# Reshaping a minibinder for a bacterial Fe2OG dioxygenase domain-containing protein

The surface this binder covers is a patchwork of loops, short helices and strands, where charged side chains lie among aromatic and small polar ones. It belongs to a bacterial Fe2OG dioxygenase domain-containing protein, and the binder is a helical miniprotein of 94 residues. All structures here are computed, and every statement about binding is a prediction, not a measurement.

Target sequence: MSQQDPWIPIEPDWEAILEKYPNPIQALAEMRTPAPVIRQAYNPAHCEGLTQRFIEKDLMYDQDRHYNNPSVVPTERIDIGTSLGNRGNSPEDFFSHAEETHALFETLFDGYDNPVSTLYENLARLAPGKRIVTAYEPDGRRYGPAIFRIHYGGASYSPHFDSVRWRENRVNYEVYRFEHQLAGILCFQNSEIEGETAQSILHRCLWQPEIAHHITDNTFHQYAAENNIENVQVDLEVGDLYFFNTRCIHEVPGIKGKSPRTVLAIFIGYSPDDDEVFVWA

Starting binder: MEITAEELVEQIIEHLGDDPEALQEFLQLMQNSGSGDGQDYFRRRARQIKTPEDAREFLKNKPEDLKDFLQQVEESMLQHLYEKLIELVEKYKQ

Backbone model:
Amino acid sequence: MSQQDPWIPIEPDWEAILEKYPNPIQALAEMRTPAPVIRQAYNPAHCEGLTQRFIEKDLMYDQDRHYNNPSVVPTERIDIGTSLGNRGNSPEDFFSHAEETHALFETLFDGYDNPVSTLYENLARLAPGKRIVTAYEPDGRRYGPAIFRIHYGGASYSPHFDSVRWRENRVNYEVYRFEHQLAGILCFQNSEIEGETAQSILHRCLWQPEIAHHITDNTFHQYAAENNIENVQVDLEVGDLYFFNTRCIHEVPGIKGKSPRTVLAIFIGYSPDDDEVFVWA
Amino acid sequence: MEITAEELVEQIIEHLGDDPEALQEFLQLMQNSGSGDGQDYFRRRARQIKTPEDAREFLKNKPEDLKDFLQQVEESMLQHLYEKLIELVEKYKQ
């Protein structure tokens, strides 16, 4: 049944998504769809306003290179938020930084719709009947609630997957308990040159150990062609939101436009038998 | 017994510590093996290793970062990275 569904995003809103998949988080976990896409889930004018605020607060560089450090050319990703992937080998650092992120987000969005709330509210629609919770440890320490990732200089991601269970083996973190790991992505800025943007490409390929060498050796594209593995590009405009299965192999090409590519992202832990869906960054 | 992340770091230091071309190539394999966060972390660093001094300085100052990354790599992928290390050592001996 799922092998007959086209590998095409389901869009543009929850009416269309829920008509096709009444339990869309399970359909996503089973790879019946590459992505539910919610067009204009967040106001593009608020994306623009918040981007200017981030620049004014020195949370990101001015792409015109005149603000605070005009001679610096950023060539790397800047984060606003707390990444488990970057800090998780030091739990004290991770959880301390996560509390700083919570404190920052208490006022960062003043005067605009809260984009983190937008992500969580849409996740509740993806996961009917589940409680959506920022991840926490049994002792009450909280994970980061979401993360902005700002990609300068044409930064890219080669084919990869993200999994605290299957890749990172984070056995000492509560998020290890979940069967599936997904992501939610809200587009804040597109990096664009001559009408082209850097958009996610999602492959119809759940990671398994036998794929490991194709990823490491950078031979995945040949492997995918030889095995007729479908792919799709998820084209986002500013304010668009989508969800995808992070254990599916995915990639983002690099495009050096005037603006950076900025997303607000969450990771999502889901199990059918668990009443809670955990969110972290 | 299969190689651990800590043992692999020791092998990287032992075999690649004075060979910037081999180290740079191996860091690319590590980057390919990364999550999105892991790929971001290593992307810049491989480009800056041009001389034997660069390689020594990187490995002297970053061994905990290498261990942290490799501890996040699934076990079969970690073993494949070790096989690739051996191949690179042979390649650059010639």
């Amino acid at each position: 049944m799922s092998q007959q569904d086209p590998w095409i995003p389901i869009e543009p809103d929850w009416e269309a998504i829920l008509e096709k998949y009444p339990n869309p988080i399970q359909a996503l976990a089973e790879m019946r769809t590459p992505a539910p896409v919610i067009r204009q889930a967040y106001n593009p004018a608020h994306c623009e306003g918040l981007t200017q605020r981030f620049i004014e607060k020195d949370l990101m560089y001015d792409q015109d290179r005149h603000y605070n450090n005009p001679s610096v050319v950023p060539t790397e990703r800047i984060d606003i938020g707390t990444s488990l992937g970057n800090r998780g080998n030091s739990p004290e650092d991770f959880f301390s930084h996560a509390e700083e992120t919570h404190a920052l987000f208490e006022t960062l969005f003043d005067g605009y719709d809260n984009p983190v709330s937008t992500l969580y509210e849409n996740l509740a629609r993806l996961a009917p009947g589940k409680r959506i919770v920022t991840a926490y440890e049994p002792d009450g320490r909280r994970y980061g609630p979401a993360i902005f990732r700002i990609h300068y200089g044409g930064a890219s991601y080669s084919p990869h997957f993200d999994s605290v269970r299957w890749r990172e083996n984070r056995v000492n973190y509560e998020v290890y308990r979940f069967e599936h790991q997904l992501a939610g992505i809200l587009c804040f800025q597109n990096s664009e040159i001559e009408g082209e943007t850097a958009q996610s490409i999602l492959h119809r390929c759940l990671w398994q150990p036998e794929i490991a060498h194709h990823i490491t050796d950078n031979t995945f594209h040949q492997y995918a062609a030889e095995n007729n593995i479908e792919n799709v590009q998820v084209d986002l405009e500013v304010g668009d939101l989508y969800f995808f299965n992070t254990r599916c192999i995915h990639e983002v090409p690099g495009i050096k436009g005037k603006s950076p590519r900025t997303v607000l992202a969450i990771f999502i832990g889901y199990s059918p038998d668990d009443d809670e869906v955990f969110v972290w960054a | 017994m299969e190689i651990t992340a800590e043992e692999l770091v020791e092998q990287i230091i032992e075999h690649l510590g004075d060979d910037p071309e081999a180290l740079q190539e191996f860091l690319q394999l590590m980057q390919n093996s990364g999550s999105g966060d892991g790929q971001d972390y290593f992307r810049r660093r491989a480009r800056q290793i041009k001389t034997p001094e660069d390689a020594r300085e990187f490995l002297k100052n970053k061994p905990e970062d290498l261990k942290d990354f490799l501890q996040q790599v699934e076990e079969s992928m970690l073993q494949h990275l070790y096989e690739k290390l051996i191949e690179l050592v042979e390649k650059y001996k010639q």

Each design applies one or more swaps to the reference, the best binder so far, and is compared with it. Swapped residues always belong to the binder, and their partners are marked as the target's.

## Design 1: Ser35Asn

Q: Ser35, in the loop before binder helix 3, rests against target Arg167. What does asparagine do here?

A: The design is predicted to bind more weakly, so the reference stays. Asn35 keeps that contact and hydrogen-bonds to target Glu168. However, binder Gly36 loses its backbone bond to target Asp162, and binder Leu29 and Leu81 leave target Thr216. In this sequence, the larger side chain may nudge the binder out of position.

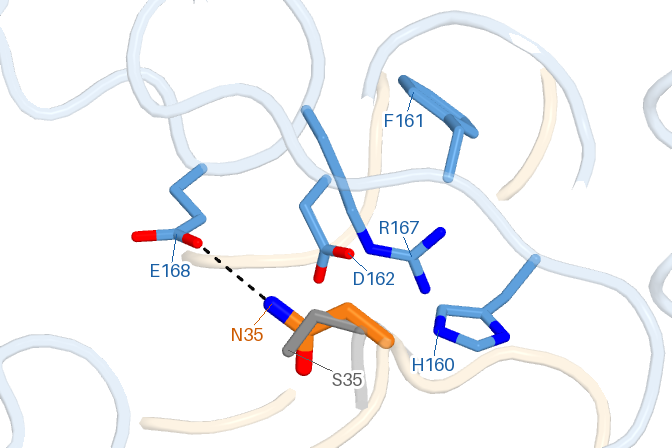
Ser35Asn near target Asp162, Arg167 and Glu168, with the old side chain gray, the new one orange and target residues blue. Each close-up shows one of several predicted models, with close polar atoms joined by dashes; the discussion ignores those that don't recur across predictions.

## Design 2: Asp19Asn, Met77Glu, Leu81Phe

Q: Loop residue Asp19 has no steady partner. In helix 5, Met77 lies against target Trp207 and Ala212, and Leu81 against target Thr216. How does swapping all three fare?

A: Predicted binding is much weaker, and the swaps are dropped. No reliable bound structure emerges, so contacts cannot show which is responsible.

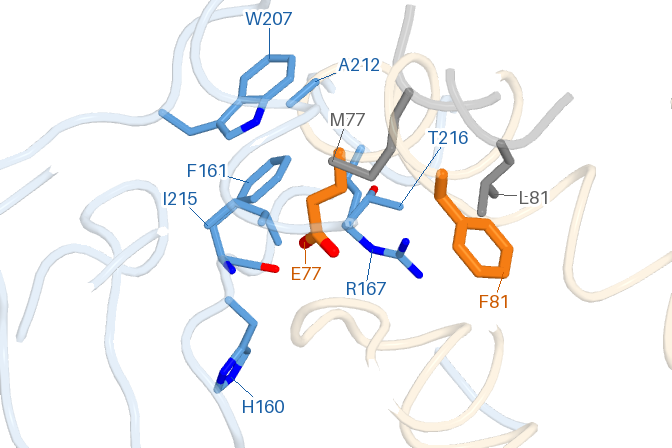
Met77Glu and Leu81Phe overlaid on the reference pose, near target Trp207, Ala212 and Thr216.

## Design 3: Ile86Glu

Q: Ile86 sits in helix 5 with no lasting target contact. What happens when it becomes an acid?

A: This design is predicted to bind more tightly and becomes the reference. Glu86 has no steady partner either, although binder Gln39 now meets target Tyr157. The contacts do not explain the gain; glutamate may simply suit the binder's helix here.

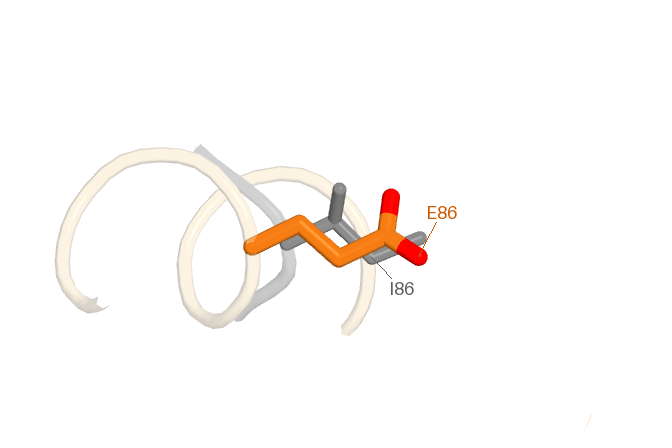
Ile86Glu, with no target residue close enough to draw.

## Design 4: Gly36Pro, Ser76Glu, Met77Glu

Q: Gly36 opens helix 3, its backbone bonded to target Asp162. In helix 5, Ser76 grazes target Trp207, Pro209 and Ala212, while Met77 contacts target Trp207, Ala212 and Ile215. What do a proline and two acids bring?

A: Much weaker binding is predicted, and the reference stands. The binder's placement is uncertain. Adjacent acids may suit this largely nonpolar patch poorly, but no swap is isolated.

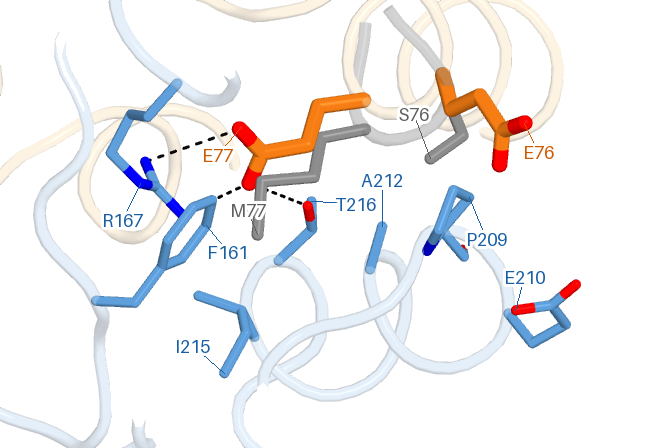
Met77Glu and Ser76Glu near target Pro209, Ala212 and Ile215.

## Design 5: Ser35Asn, Gly36Pro, Glu74Thr

Q: Ser35 touches target Arg167, and Gly36 bonds to target Asp162. Glu74, in the loop before helix 5, lies against target Phe161, Arg167 and Trp207. What follows from changing them together?

A: The combination is predicted to bind far more weakly and is set aside. Without a dependable model of the complex, the cause stays open.

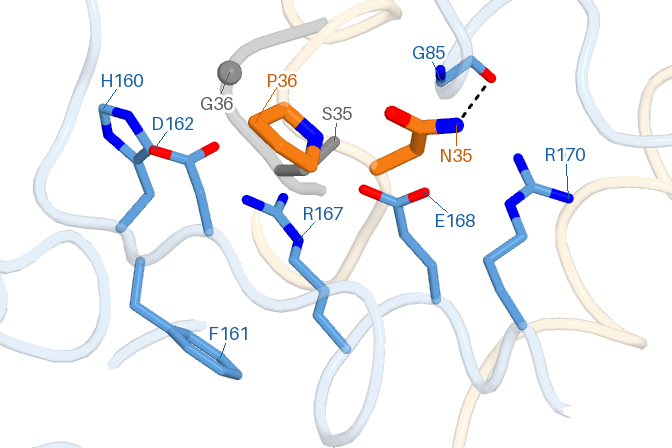
Gly36Pro and Ser35Asn near target His160, Asp162 and Arg167.

## Design 6: Asp37Glu

Q: Asp37 in helix 3 forms salt bridges with target Arg77 and Arg149, hydrogen-bonds to target Ser83 and touches target Gly85 and Asn86. What does an extra methylene do?

A: The longer acid is predicted to bind more weakly and is not kept. Glu37 holds the same partners except target Asn86. Since the charge is unchanged, the shorter aspartate probably fits this polar site better.

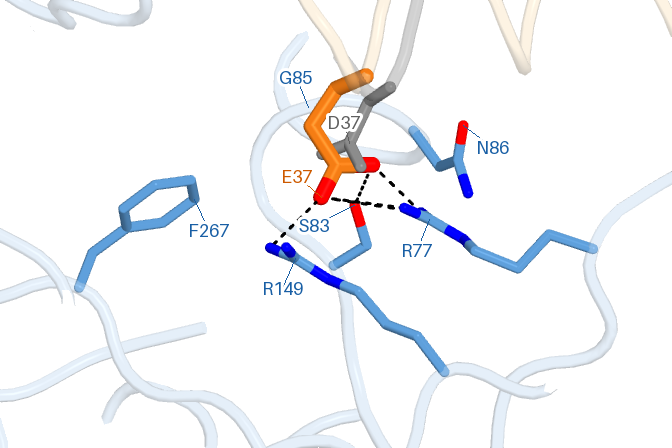
Asp37Glu among target Arg77, Ser83, Gly85, Asn86 and Arg149.

## Design 7: Asp40Asn, Arg47Ala, Glu74Gln

Q: In helix 3, Asp40 touches target Arg77, and Arg47 pairs with target Glu76. Loop residue Glu74 meets target Phe161, Arg167 and Trp207. What if all three lose their charge?

A: Far weaker binding is predicted, leaving the reference unchanged. Asn40 still touches target Arg77, but Ala47 loses the salt bridge and Gln74 keeps only target Trp207. Binder Met77 also slips from target Trp207 and Ile215. Lost attraction and looser packing may both contribute.

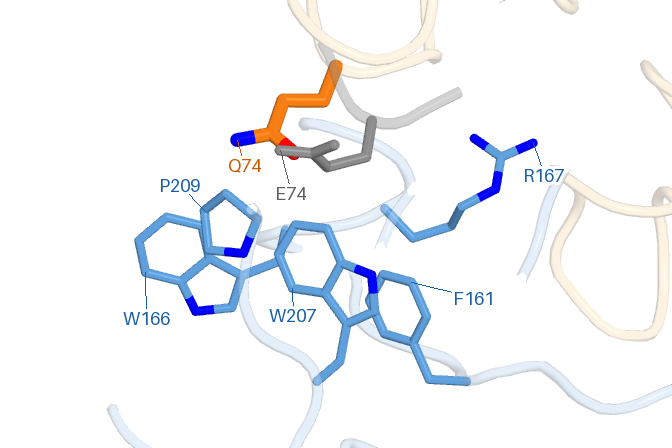
Glu74Gln near target Phe161, Arg167 and Trp207.

## Design 8: Arg43Asn, Arg44Leu, Lys84Leu

Q: In helix 3, Arg43 touches target Ala155 and bonds to the backbone of target Ser156, while Arg44 brushes target Glu76 and Arg77. Lys84 in helix 5 pairs with target Asp217. How do neutral replacements fare?

A: They are predicted to bind much more weakly and are discarded. No clear binding arrangement is found. Removing positive charges near target acids is a plausible cause.

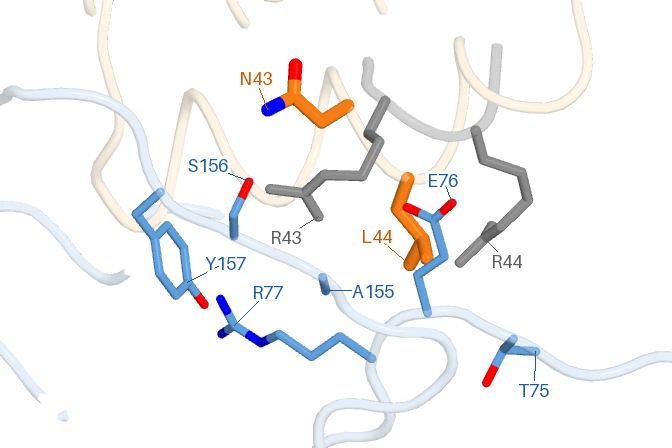
Arg44Leu and Arg43Asn overlaid on the reference pose, near target Glu76, Arg77 and Ser156.

## Design 9: Gly34Ala, Ser35Asn, Met77Glu

Q: Loop residue Gly34 skims target His160 and Arg167, and Ser35 touches target Arg167. Met77 lies against target Trp207, Ala212 and Ile215. What does this set do?

A: Tighter binding is predicted, and all three swaps enter the reference. Ala34 still makes only glancing contact, and Asn35 moves to target Asp162. Glu77 touches target Ala212 and hydrogen-bonds to target His213 and Thr216, while binder Asp40 gains a bond to target Tyr157.

These polar contacts may outweigh those lost, including binder Gln72's bond to target Arg170. Ser35Asn and Met77Glu both appear in earlier designs with weaker predicted binding, so context seems to matter.

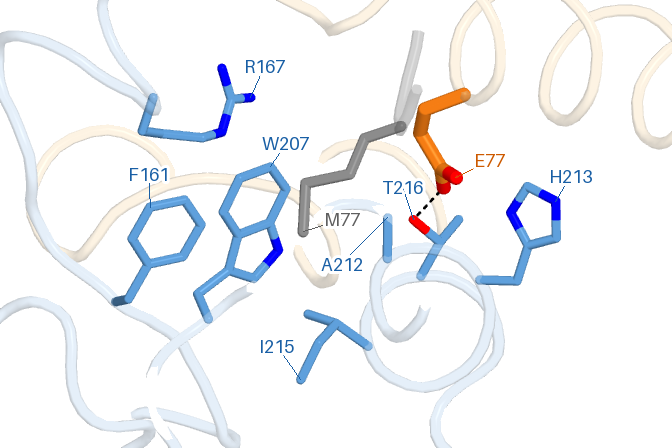
Met77Glu near target Trp207, Ala212, His213 and Thr216.

## Design 10: Arg47Ala, Asp68Glu, Leu81Gln

Q: Arg47 pairs with target Glu76, Asp68 in helix 4 touches target Asn89, and Leu81 just reaches target Thr216. What comes of these three swaps?

A: The prediction is much weaker binding, so none is retained. The complex is too uncertain to read. A missing salt bridge or a longer side chain beside target Asn89 could contribute.

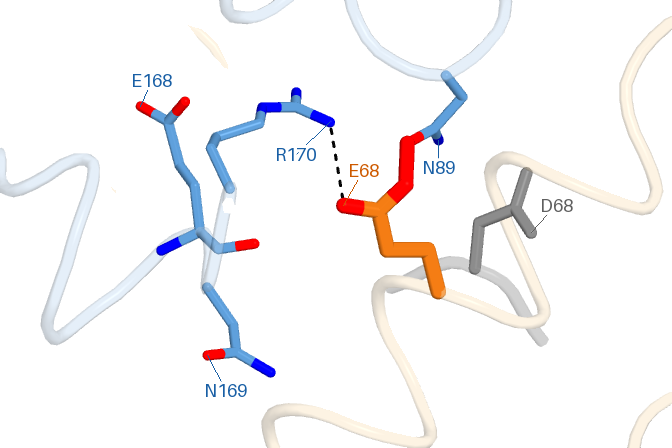
Asp68Glu near target Asn89, Glu168 and Arg170.

## Design 11: Ser33Asn, Gly36Pro, Glu77Leu

Q: Ser33 in helix 2 touches target Thr216 and makes a backbone bond to target Arg167. Gly36 bonds to target Asp162, and Glu77 to target His213 and Thr216. How does the binder respond?

A: It is predicted to bind far more weakly, and the reference holds. No trustworthy pose results. Leucine cannot make glutamate's side-chain hydrogen bonds, which may be part of the cost.

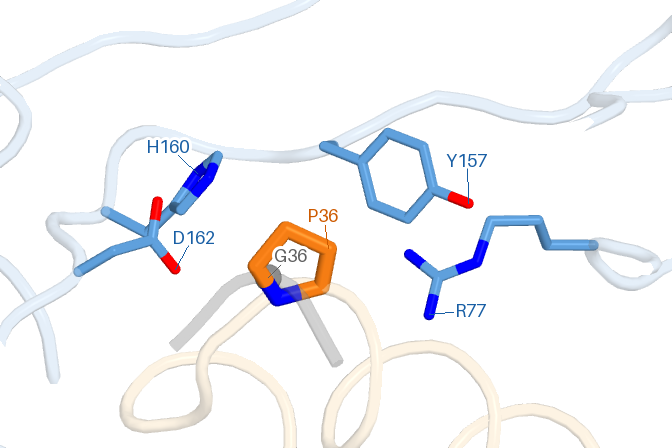
Gly36Pro near target Tyr157, His160 and Asp162.

## Design 12: Asn32Ser, Gln39Ile, Arg43Asn

Q: Asn32 in helix 2 bonds to the backbone of target Thr216. Gln39 in helix 3 bonds to target Ser158 and touches target Tyr157 and His160. Arg43 engages target Glu76 and Ser156. What do shorter side chains do?

A: With much weaker binding predicted, the design is dropped. Its position on the target is unresolved. Isoleucine has no polar group, and the other replacements may fall short of their partners.

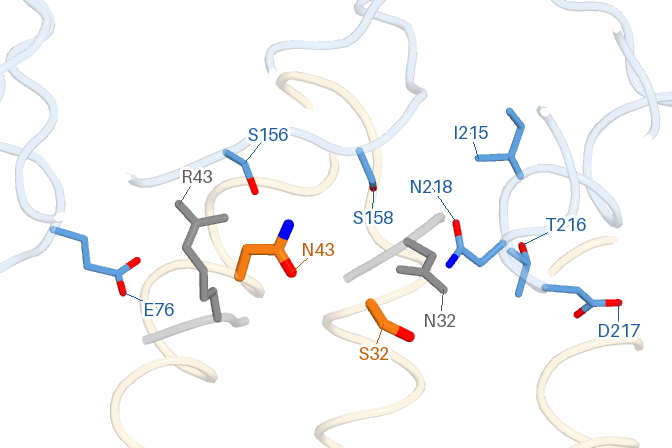
Asn32Ser and Arg43Asn overlaid on the reference pose, near target Glu76, Ser156 and Thr216.

## Design 13: Gly36Leu, Asp68Gln, Val73Asp

Q: Gly36 bonds to target Asp162, Asp68 touches target Asn89, and loop residue Val73 grazes target Arg167. What is the combined effect?

A: This design is predicted to bind far more weakly and is not carried forward. Leu36 meets target Arg149 and Tyr157, Gln68 stays on target Asn89, and Asp73 forms a salt bridge with target Arg167. Meanwhile, binder Asn35, Phe69 and Glu77 lose links to target Asp162, Arg167 and His213, respectively. The new contacts may come at the expense of the surrounding fit.

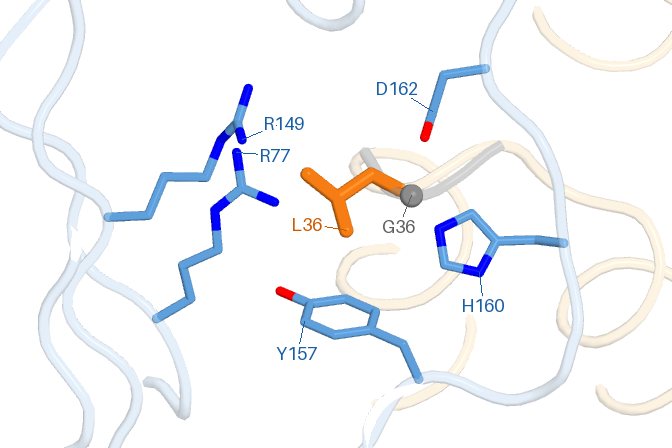
Gly36Leu near target Arg149, Tyr157 and Asp162.

## Design 14: Gly36Pro, Glu74Thr, Leu81Phe

Q: Gly36 bonds to target Asp162, while Glu74 and Leu81 only brush target Pro209 and Thr216, respectively. How does this trio fare?

A: It is predicted to bind more tightly and becomes the reference. Pro36 gives up the backbone bond and settles against target Tyr157 and His160. Thr74 meets target Trp166, and Phe81 rests on target Thr216. Binder Glu77 also gains a salt bridge with target Arg167.

Proline often suits the start of a helix, and the added packing probably helps. Yet each swap also occurs in a design predicted to bind far more weakly, so the credit belongs to the combination in this background.

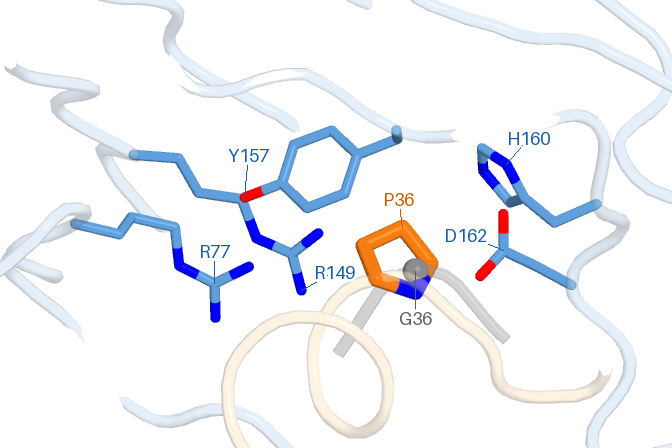
Gly36Pro near target Arg149, Tyr157 and His160.

## Design 15: Leu29Trp, Asp37Phe, Phe81Ile

Q: Leu29 in helix 2 and Phe81 both touch target Thr216. Asp37 pairs with target Arg77 and bonds to target Ser83 and Asn86, close to the like charge of target Asp79. What do these hydrophobic swaps do?

A: Predicted binding becomes much weaker, so the reference remains. No convincing complex forms in the model. Phenylalanine cannot reproduce Asp37's polar contacts, a likely but unisolated cause.

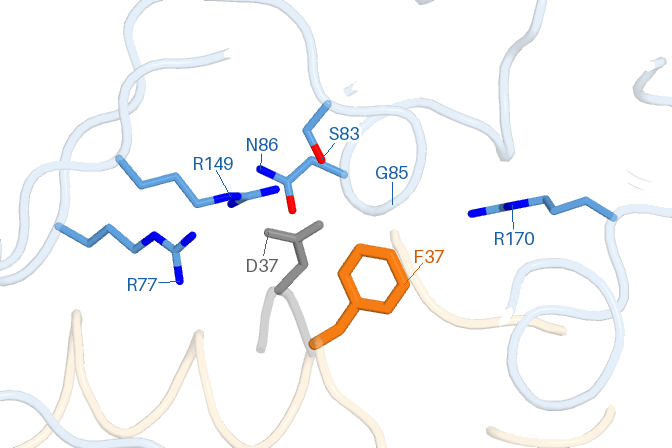
Asp37Phe among target Arg77, Ser83, Asn86 and Arg149.

## Design 16: Ala34Met, Asp37Leu, Arg47Lys

Q: Ala34 skims target His160 and Arg167, Asp37 engages target Arg77, Ser83 and Asn86, and Arg47 now has no steady partner. What happens when they change?

A: The design is predicted to bind far more weakly and is passed over. Its placement is again doubtful. A nonpolar residue in Asp37's site is the natural suspect, though methionine could also crowd the loop.

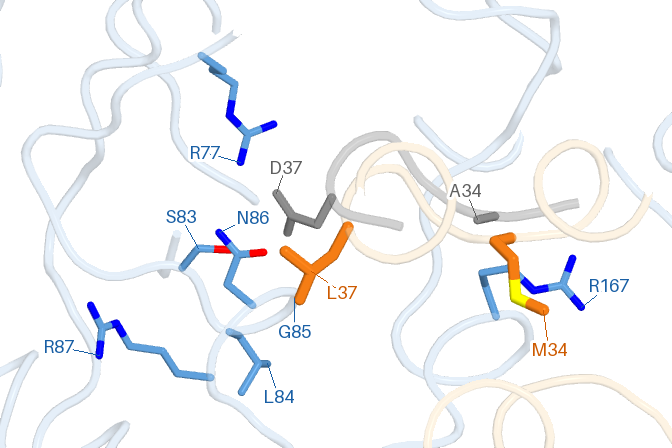
Asp37Leu and Ala34Met overlaid on the reference pose, near target Arg77, Ser83 and Arg167.

## Design 17: Ala34Gly, Asp68Glu, Thr74Glu

Q: Ala34 lightly touches target His160 and Arg167, Asp68 bonds to target Asn89, and Thr74 rests on target Trp166. What follows from restoring two starting residues and lengthening Asp68?

A: Much weaker binding is predicted, and the reference is kept. There is no reliable structure to interpret. The reversions may undo a loop arrangement that suits the current sequence, or Glu68 may be too long.

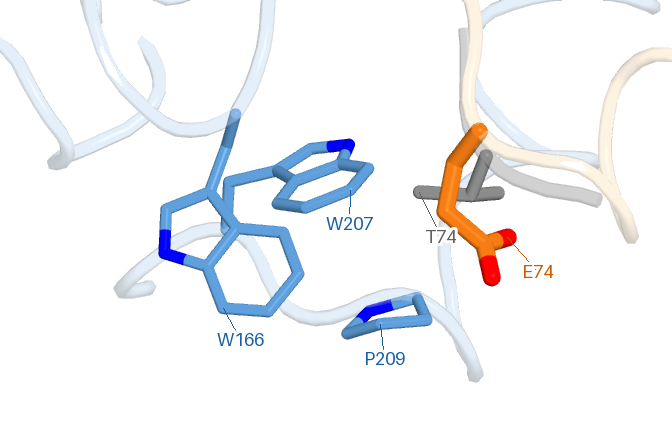
Thr74Glu overlaid on the reference pose, near target Trp166, Trp207 and Pro209.

## The resulting binder

Design 14 is the best overall. It has a confidently modelled interface and is predicted to bind far more tightly than the start. It carries Gly34Ala, Ser35Asn, Gly36Pro, Glu74Thr, Met77Glu, Leu81Phe and Ile86Glu.

Final sequence: MEITAEELVEQIIEHLGDDPEALQEFLQLMQNSANPDGQDYFRRRARQIKTPEDAREFLKNKPEDLKDFLQQVTESELQHFYEKLEELVEKYKQ

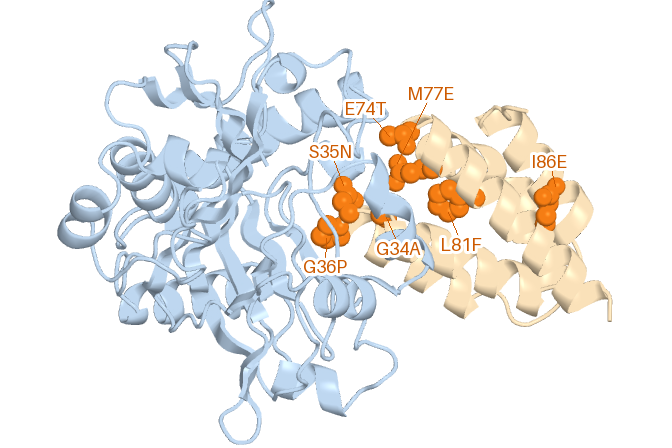
The whole final complex, with the target pale blue, the binder pale orange and side chains that differ from the start as orange spheres.

## What this target wants

The predictions favor a short acid at binder position 37, facing target Arg77, Ser83 and Asn86. Even glutamate weakens predicted binding there. Around it, binder Pro36 supplies a compact ring against target Tyr157 and His160, and Asp40 links target Arg77 and Tyr157. The long polar side chains of binder Gln39 and Arg43 reach target Ser158 and Ser156.

At target Thr216, the favored design combines hydrophobic packing from binder Leu29 and Phe81 with hydrogen bonds from Asn32 and Ser33. Binder His80 and Lys84 engage target Asp217, and an acid at binder position 77 pairs with target Arg167. Binder Asp68 and Gln72 bond to target Asn89, while the small Thr74 rests on target Trp166. Binder Glu86 is favored despite having no steady contact.

The predictions argue against hydrophobic residues at binder position 37, longer side chains at 68, and stripping the polar groups that reach the target. These warnings come from grouped swaps, so they are tentative. The gains at binder positions 34 to 36, 74, 77 and 81 also come in groups, and the predictions favor keeping those residues together.